# Minibinder swaps against a bacterial AAA+ ATPase domain-containing protein

Target sequence: MSQSNRARVAELLAGLAAGDRTAISEALNLVDDRRPEQREAALELLDELAVRAASPGPSTRQGSHSPYRVGITGAPGAGKSSLLNAMVEQLRESAGGIGIIAVDPSSQRSGGALLGDRMRLSGGARESGVFLRSMAARDRLGGLADATQAGAAVLSSVFEWVFIETVGIGQSECEVAQLVDTLIFVAQPGAGDTLQFMKAGILELPDLFVVNKSDTGPVAERTRSELEATLGLAGSVDDAAWQPPVLLASAQDRQGITGLIEGINAHRAHGRQSGQFEERRRIGRINFAVESLTRRYGEYGIERIGGAQAVSQRLRAPSQRSIFAAVLALGHEIEEAITGR

Starting binder: MSEEEREKLEELLEILREILEDVRRGKSIREIYREKITEKFEEMLEEFPSPESEDLVLNVYFRLREIFEGASPEQMEEYLEEAIEYIEKKLS

Folding the sequences together gives this model.
């Protein structure tokens, strides 16, 4: 790392800690940059953010920063964006700032897409406001990392709420599930897609289900009942386990939005009370790494360095580096194994 | 309505009219999304003169993103005409 790059990263970190809008935009541009000469600075930024996130002690002056990530996924046309907007409207006054990543699978541009930012800070505390960034889903950090994952790390360093919403084109629900604390699946009344998602195993991932457009009356209620039956709500096998609720909402009529937010907060509270919150985050990061390597190198490639289980065990060991640096290092090991020394 | 709010709504209206023109000319929905929503509309999301203008602009933005996922050109045209008419009434 050059000394100028180290100074650049230090300046970005200071700006992020201060909630500076320019620093947020520049940090997002850096981690979204495809150019190889930017990679070392991006990794150092992400490593420093990982170190700071791992230091959960009380904040020195204003209390602790405790970011929470919410993913929104579901069938195309189910109303994901409208539901997100309705939630943002209600959270704006009570939240310590809201960061939003709109995943854009159509963008392959170097440097990424920029969004404006609207954030107000007072005395080191975050006031209400919304910052939104559209980011490409893949092909960053040498093709081994998702810019959305890196962007979420940047936004989590600044905002108390971070929402990640897919456009619904080409985005895997598994990929979103790995980077969020709560995953919401949005279903549309009367659509047959529920059975298709069940057959694909997608319905095992969400923590909350929302049947949007509850204003369709009996159709929406039937869809909820069918989904509840499919999920097997007789899941009393473990009383301590989280049981995903199926909620009714109408983004258009702004109905059921408070209940949805209460559901998110209940899931958050459950994770804290059960002690599973940090382990879920660890598992998500490990799964992200294994899937990233498998996507690039295949099952054959991962077997060259011991297979997915061995890689997972290596990633559980304590590290001073971010998961992104770990993925790149493991990728280099695979490349060396394939090509010989 | 403040002058700043008027200017913001006029900016929104201009973008919506450009999108509508592209839809009517038969431009692909994928190209419209990239050029007008991702590259242009999102640039105007930097500052808002009031919470009311922010709510309106964000509502339109999120609605466009939702419609882009599954709408036909005809459905997108209908929404754009409705949104433009609504904003024109607020400016009158």
């Amino acid at each position: 790392m050059s000394q100028s790059n180290r100074a650049r990263v230090a300046e970005l970190l200071a700006g992020l800690a201060a909630g500076d809008r320019t620093a947020i935009s520049e940090a997002l541009n850096l981690v979204d940059d495809r150019r190889p000469e930017q990679r070392e600075a991006a990794l150092e930024l992400l490593d420093e953010l990982a170190v700071r996130a791992a230091s959960p002690g009380p904040s020195t002056r204003q209390g602790s920063h405790s970011p929470y990530r919410v993913g929104i996924t579901g069938a195309p046309g189910a109303g994901k964006s409208s539901l997100l907007n309705a939630m943002v409207e209600q959270l704006r006054e009570s939240a310590g700032g809201i960061g939003i990543i709109a995943v854009d699978p159509s963008s392959q541009r170097s440097g990424g897409a920029l969004l404006g930012d609207r954030m107000r800070l007072s005395g080191g505390a975050r006031e209400s406001g919304v910052f939104l960034r559209s980011m490409a889903a893949r092909d960053r950090l040498g093709g081994l990392a998702d810019a959305t994952q890196a962007g979420a790390a940047v936004l989590s360093s600044v905002f108390e709420w971070v929402f990640i919403e897919t456009v619904g084109i080409g985005q895997s629900e598994c990929e979103v599930a790995q980077l969020v604390d709560t995953l919401i699946f949005v279903a549309q009344p009367g659509a047959g897609d529920t059975l298709q998602f069940m057959k694909a195993g997608i319905l095992e991932l969400p923590d909350l289900f929302v049947v949007n457009k509850s204003d369709t009356g009996p159709v929406a209620e039937r869809t909820r009942s069918e989904l509840e039956a499919t999920l097997g709500l007789a899941g009393s096998v473990d009383d301590a386990a989280w049981q995903p609720p199926v909620l009714l909402a109408s983004a258009q009529d702004r109905q059921g939005i408070t209940g949805l937010i209460e559901g998110i907060n209940a899931h958050r509270a459950h994770g804290r009370q059960s002690g599973q919150f940090e382990e879920r985050r660890r598992i998500g990061r490990i799964n992200f790494a294994v899937e990233s390597l498998t996507r690039r190198y295949g099952e054959y490639g991962i077997e060259r360095i011991g297979g997915a289980q061995a890689v997972s065990q290596r990633l559980r060991a304590p590290s001073q580096r971010s998961i992104f640096a770990a993925v790149l290092a493991l990728g280099h090991e695979i490349e060396e194994a394939i090509t010989g020394r | 309505m403040s002058e700043e709010e008027r200017e913001k709504l006029e900016e929104l209206l201009e973008i919506l009219r450009e999108i509508l023109e592209d839809v009517r000319r038969g431009k692909s929905i994928r190209e419209i999304y990239r050029e007008k929503i991702t590259e242009k509309f999102e640039e105007m999301l930097e500052e808002f003169p009031s919470p009311e203008s922010e709510d309106l602009v964000l509502n339109v933005y999120f609605r466009l993103r939702e419609i882009f996922e599954g709408a036909s050109p005809e459905q997108m045209e209908e929404y754009l005409e409705e949104a433009i008419e609504y904003i024109e009434k607020k400016l009158s």

All structures and binding outcomes here were predicted by computer rather than measured.

## Helix 3 at the target's glycine-rich loop

The first mutant swapped E to D at position 66, where the binder's glutamate had rested on target G79 and hydrogen-bonded to S82. It ranked higher and became the incumbent. The aspartate kept those contacts and added hydrogen bonds to the backbone of target K80, S81 and S82. Its shorter side chain probably seated the carboxylate against the backbone NH groups that begin this target helix.

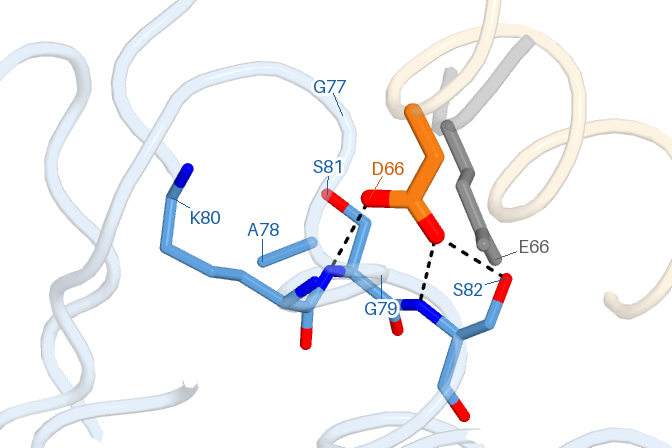
E to D at position 66, with the old side chain gray, the new one orange and target residues G77 to S82 blue. Each close-up shows one of several predicted models, with close polar atoms joined by dashes; the text goes by what most predictions agree on, which may be fewer bonds.

The next mutant combined L to F at position 58, R to N at 65 and D to E at 66. Binder L58 had grazed target N85, R65 had bonded to target S81 and E165, and D66 had gripped the target backbone. Predicted affinity fell sharply, and the incumbent stayed. No reliable pose emerged; undoing the aspartate likely contributed, though the other swaps may have too.

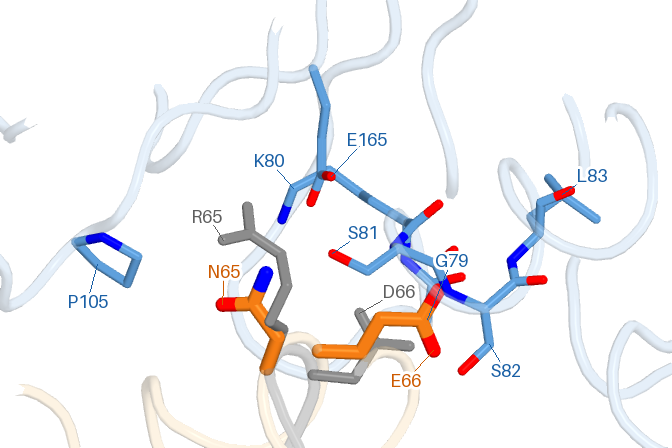
D to E at position 66 and R to N at 65, overlaid on the earlier pose near target K80, S81, S82 and E165.

E to N at position 46 was tried with D to E at 55 and E to D at 69. Binder E46 had brushed target L114 and R118, D55 had paired with target R92 beside the like-charged E89, and E69 had formed a salt bridge with target K80. This mutant ranked higher and was carried forward. D69 kept its bridge and added a hydrogen bond to the target's G77 backbone, while the other new residues made little contact. A short acid may again have suited the loop, but that swap was not isolated.

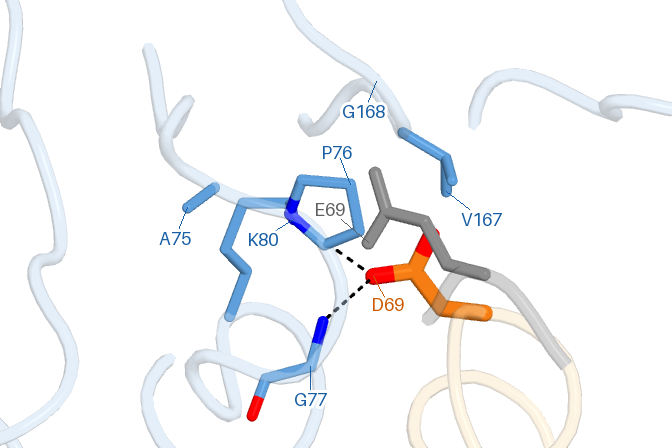
E to D at position 69, beside target P76, G77, K80 and V167.

## Along the contact face of helices 2 and 3

N to A at position 59 replaced a residue that had hydrogen-bonded to target R254. The swap was predicted to boost binding and was kept. Alanine only skimmed target N85, but the binder shifted: its Y33 took over from T38 in bonding to target D104, and its E42 traded target S134 for a salt bridge with R109. Releasing R254 perhaps allowed a better overall fit.

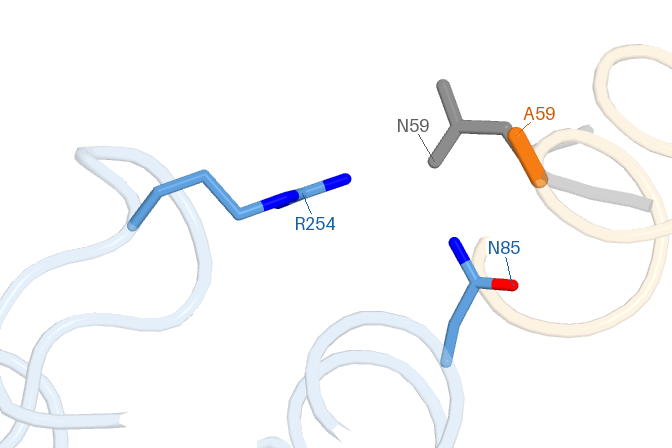
N to A at position 59, with target N85 and R254.

Another mutant paired T to A at position 38 with F to Y at 68. The threonine had lightly touched target D104 and S134, and the phenylalanine had lain against target P105 and V167. Predicted affinity rose, making this the incumbent. A38 remained marginal, whereas Y68 held target V167 and hydrogen-bonded to S106. The added hydroxyl plausibly helped, though the swaps were not separated. Binder E43 meanwhile lost a salt bridge to target R118.

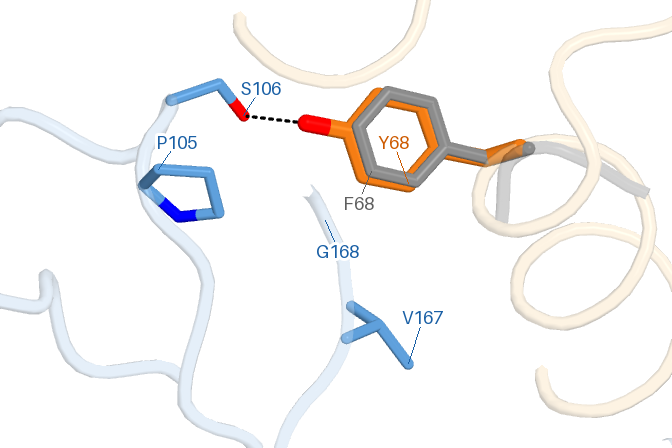
F to Y at position 68, near target P105, S106 and V167.

Y to F at position 61 altered a ring that had leaned on target L132. This was predicted to be severely damaging and was dropped. The complex could not be modelled with confidence. The hydroxyl seemed important, but the earlier contacts did not explain why.

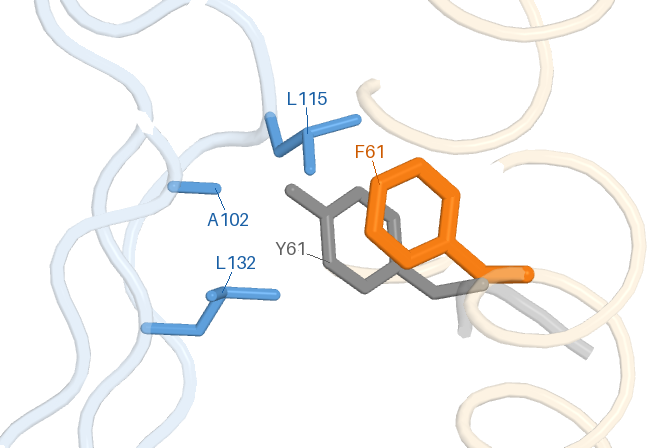
Y to F at position 61, with target A102, L115 and L132.

R to A at position 30 came with D to N at 66. The arginine had just reached target P105 and S106, while the aspartate had bonded to the backbone of target K80 through S82. The mutant ranked far lower, leaving the incumbent in place. It had no dependable pose. Asparagine is about the size of aspartate, so the lost negative charge was a likely cause, although position 30 could not be excluded.

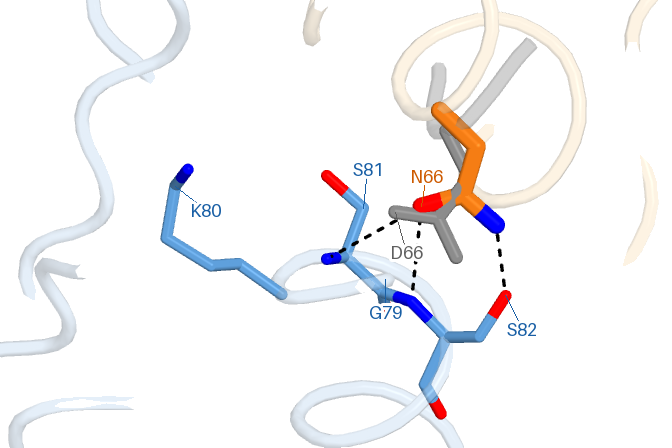
D to N at position 66, beside target G79, K80, S81 and S82.

The following mutant carried E to T at position 47, F to M at 62 and Y to E at 86. Binder E47 had grazed target L121, F62 had nestled among target S81, L84, N85 and I100, and Y86 had lacked a steady partner. The combination was predicted to be advantageous and was retained. T47 settled against target L121, and M62 kept the ring's partners. Binder E39 also gained hydrogen bonds to target S110, and binder L58 met target V88. Flexible methionine may have eased the fit, but no single swap could be credited.

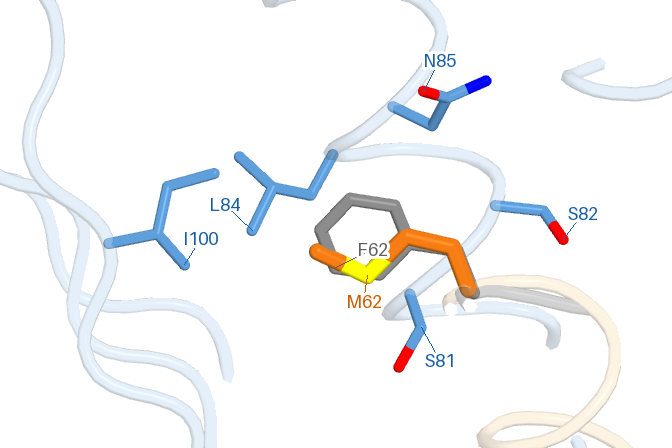
F to M at position 62, among target S81, L84, N85 and I100.

## The loop after helix 2

F to A at position 48 changed a loop residue in faint contact with target R126. The mutant ranked higher and took over as incumbent. Alanine was equally peripheral, and binder E43 regained its bridge to target R118. Since an earlier mutant had improved while losing that bridge, the contacts offered no clear explanation.

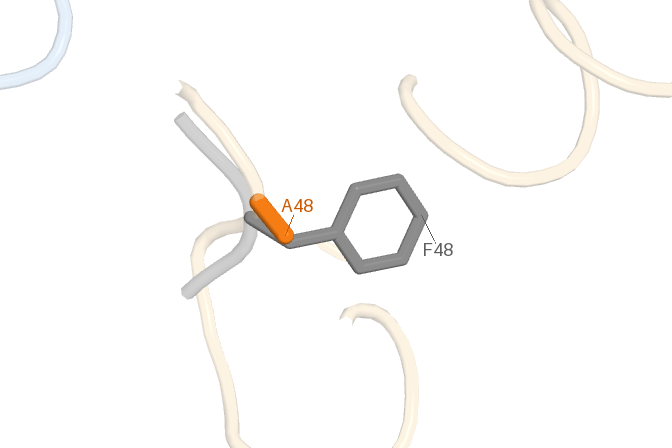
F to A at position 48, with no target residue near enough to draw.

## Helices 2 and 3 around the target's strands

One mutant joined N to E at position 46, M to F at 62 and R to N at 65. N46 had hydrogen-bonded to the target's L132 backbone, and M62 had covered the patch around target L84. R65 had bridged to target E165 and bonded to S81 and the backbones of V103 and E165. Predicted affinity fell steeply, and the swaps were discarded. E46 paired with target R21 and F62 kept the same neighbours, but N65 touched only target V167. Losing the arginine's network probably mattered, perhaps along with the backbone bond at 46.

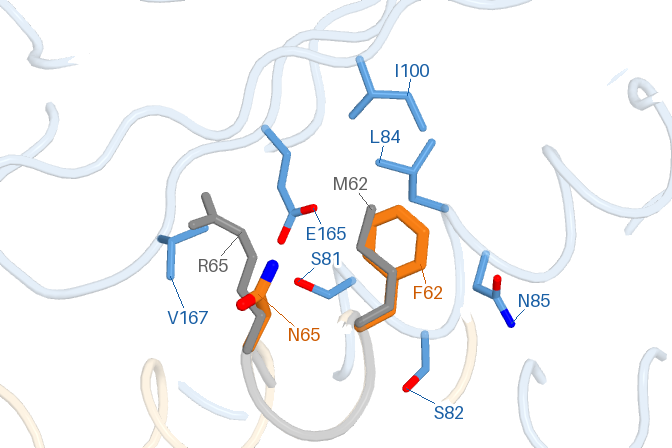
M to F at position 62 and R to N at 65, near target S81, L84, I100, E165 and V167.

Y to P at position 33 accompanied E to Y at 39. The tyrosine had rested on target D104, and the glutamate had bonded to target R109 and S110. The pair was predicted to diminish binding and was not kept. P33 made no lasting contact, and in a shifted pose Y39 lay against target A113, L114, R118 and S134. The lost polar bonds or proline's strain on the helix could have been responsible.

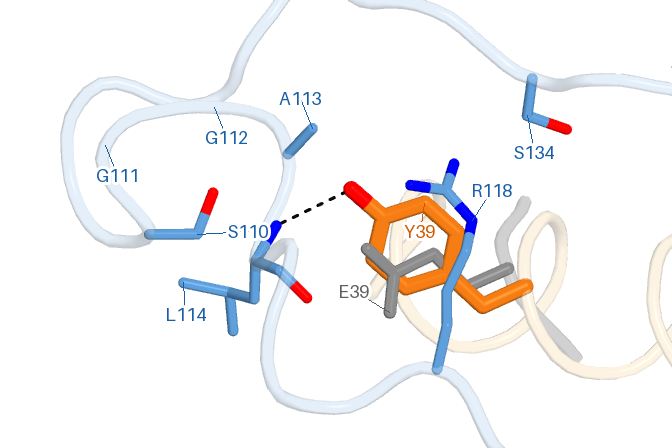
E to Y at position 39, with target S110, A113, L114, R118 and S134.

Next came E to R at position 43 with M to L at 62. The glutamate had contacted target L115 and bridged to R118; the methionine had touched target S81, L84, N85 and I100. The swaps were predicted to be tolerated, ranking about level, and the incumbent stayed. R43 had no steady partner and L62 lost target I100, suggesting that those contacts were dispensable.

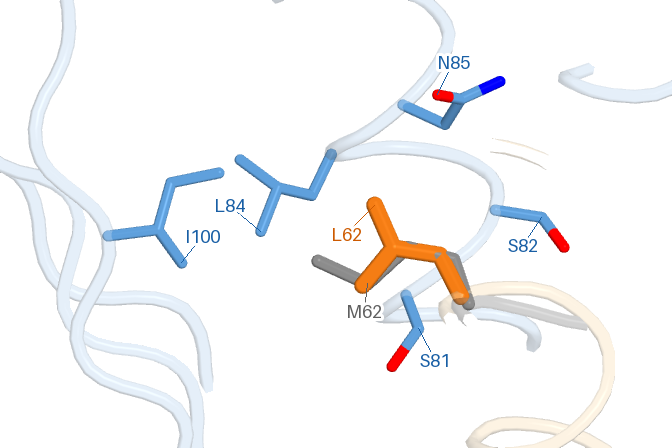
M to L at position 62, among target S81, L84, N85 and I100.

E to V at position 43, A to H at 59 and R to Y at 65 were made together. Binder E43 had paired with target R118, A59 had skimmed target N85, and R65 had held its network around target E165. This mutant ranked lower and was set aside. V43 still touched target L115 and R118, and H59 stayed marginal. Y65 preserved the packing and the bond to target V103, but lost the salt bridge and other hydrogen bonds, a plausible source of the drop.

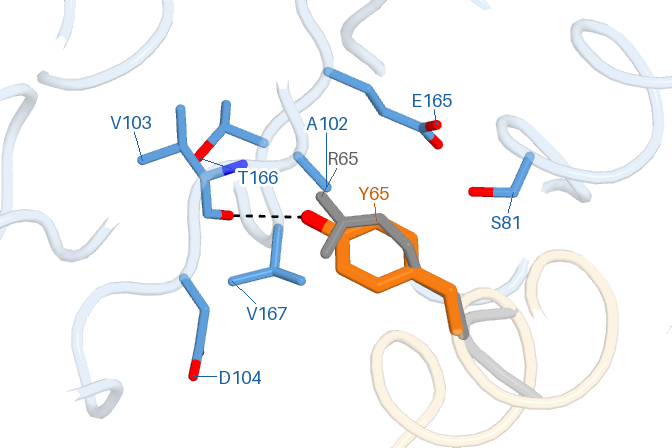
R to Y at position 65, near target S81, A102, V103, E165 and V167.

E to D at position 42 shortened an acid that had bridged to target R109 and R133 and bonded to the S134 backbone. It was predicted to diminish binding greatly, so glutamate stayed. D42 still lay against target L132 and R133 but made none of those bonds, and binder E39 and E43 lost their links to target S110 and R118, respectively. This site apparently needed glutamate's reach as well as its charge.

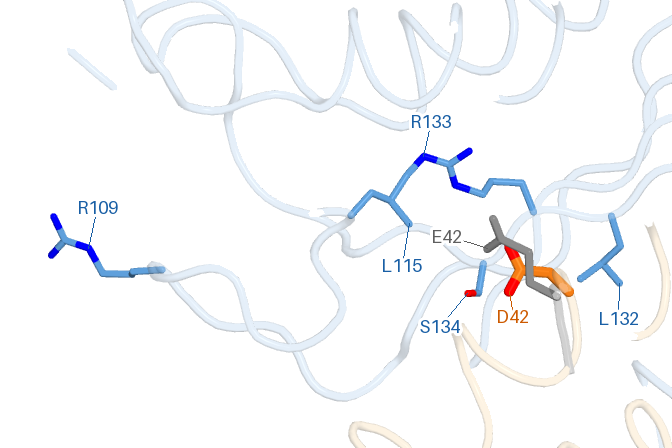
E to D at position 42, with target R109, L132, R133 and S134.

F to E at position 41 was combined with R to E at 65 and D to S at 69. The phenylalanine had brushed target L132, the arginine had paired with target E165, and the aspartate had bonded to target G77 and K80. The mutant ranked far below the incumbent and was dropped. No trustworthy pose was found. Repulsion from target E165 and loss of the K80 bridge were possible causes, as was disturbed binder packing at 41.

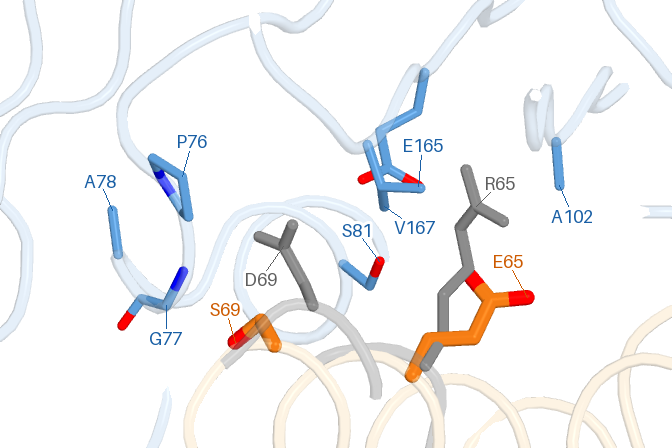
R to E at position 65 and D to S at 69, overlaid on the earlier pose near target G77, S81, E165 and V167.

## The whole interface

The best design was the incumbent formed by F to A at position 48, carrying every swap kept before it. It ranked far higher than the start, with a confidently predicted interface.

Final binder: MSEEEREKLEELLEILREILEDVRRGKSIREIYREKIAEKFEEMLNTAPSPESEELVLAVYMRLRDIYDGASPEQMEEYLEEAIEEIEKKLS

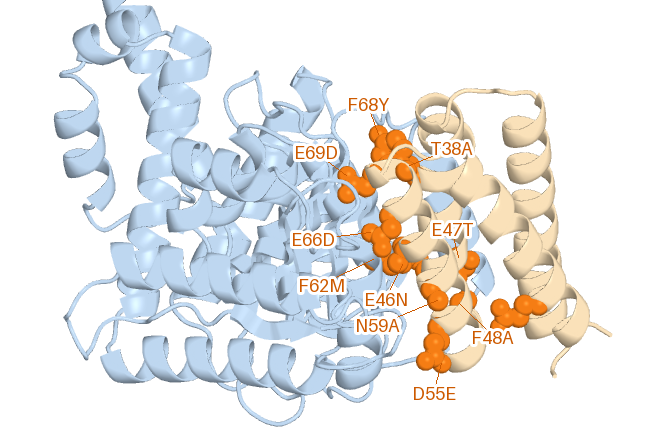
The final complex, with the target pale blue, the binder pale orange and side chains that differ from the start as orange spheres.

The predictions favored short acids at binder positions 66 and, less certainly, 69, facing the target's G77 to S82 stretch, but the longer glutamate at 42 to reach target R109 and R133. They also favored tyrosine at 61 and small alanines at 48 and 59. Combined swaps pointed to arginine at 65 opposite target E165, tyrosine at 68, glutamate at 39, asparagine at 46 and a hydrophobic methionine or leucine at 62, while 43 appeared permissive. The changes to avoid, by these predictions, were shortening the acid at 42, removing the hydroxyl at 61 and, probably, neutralizing 66, replacing the arginine at 65 or putting proline at 33.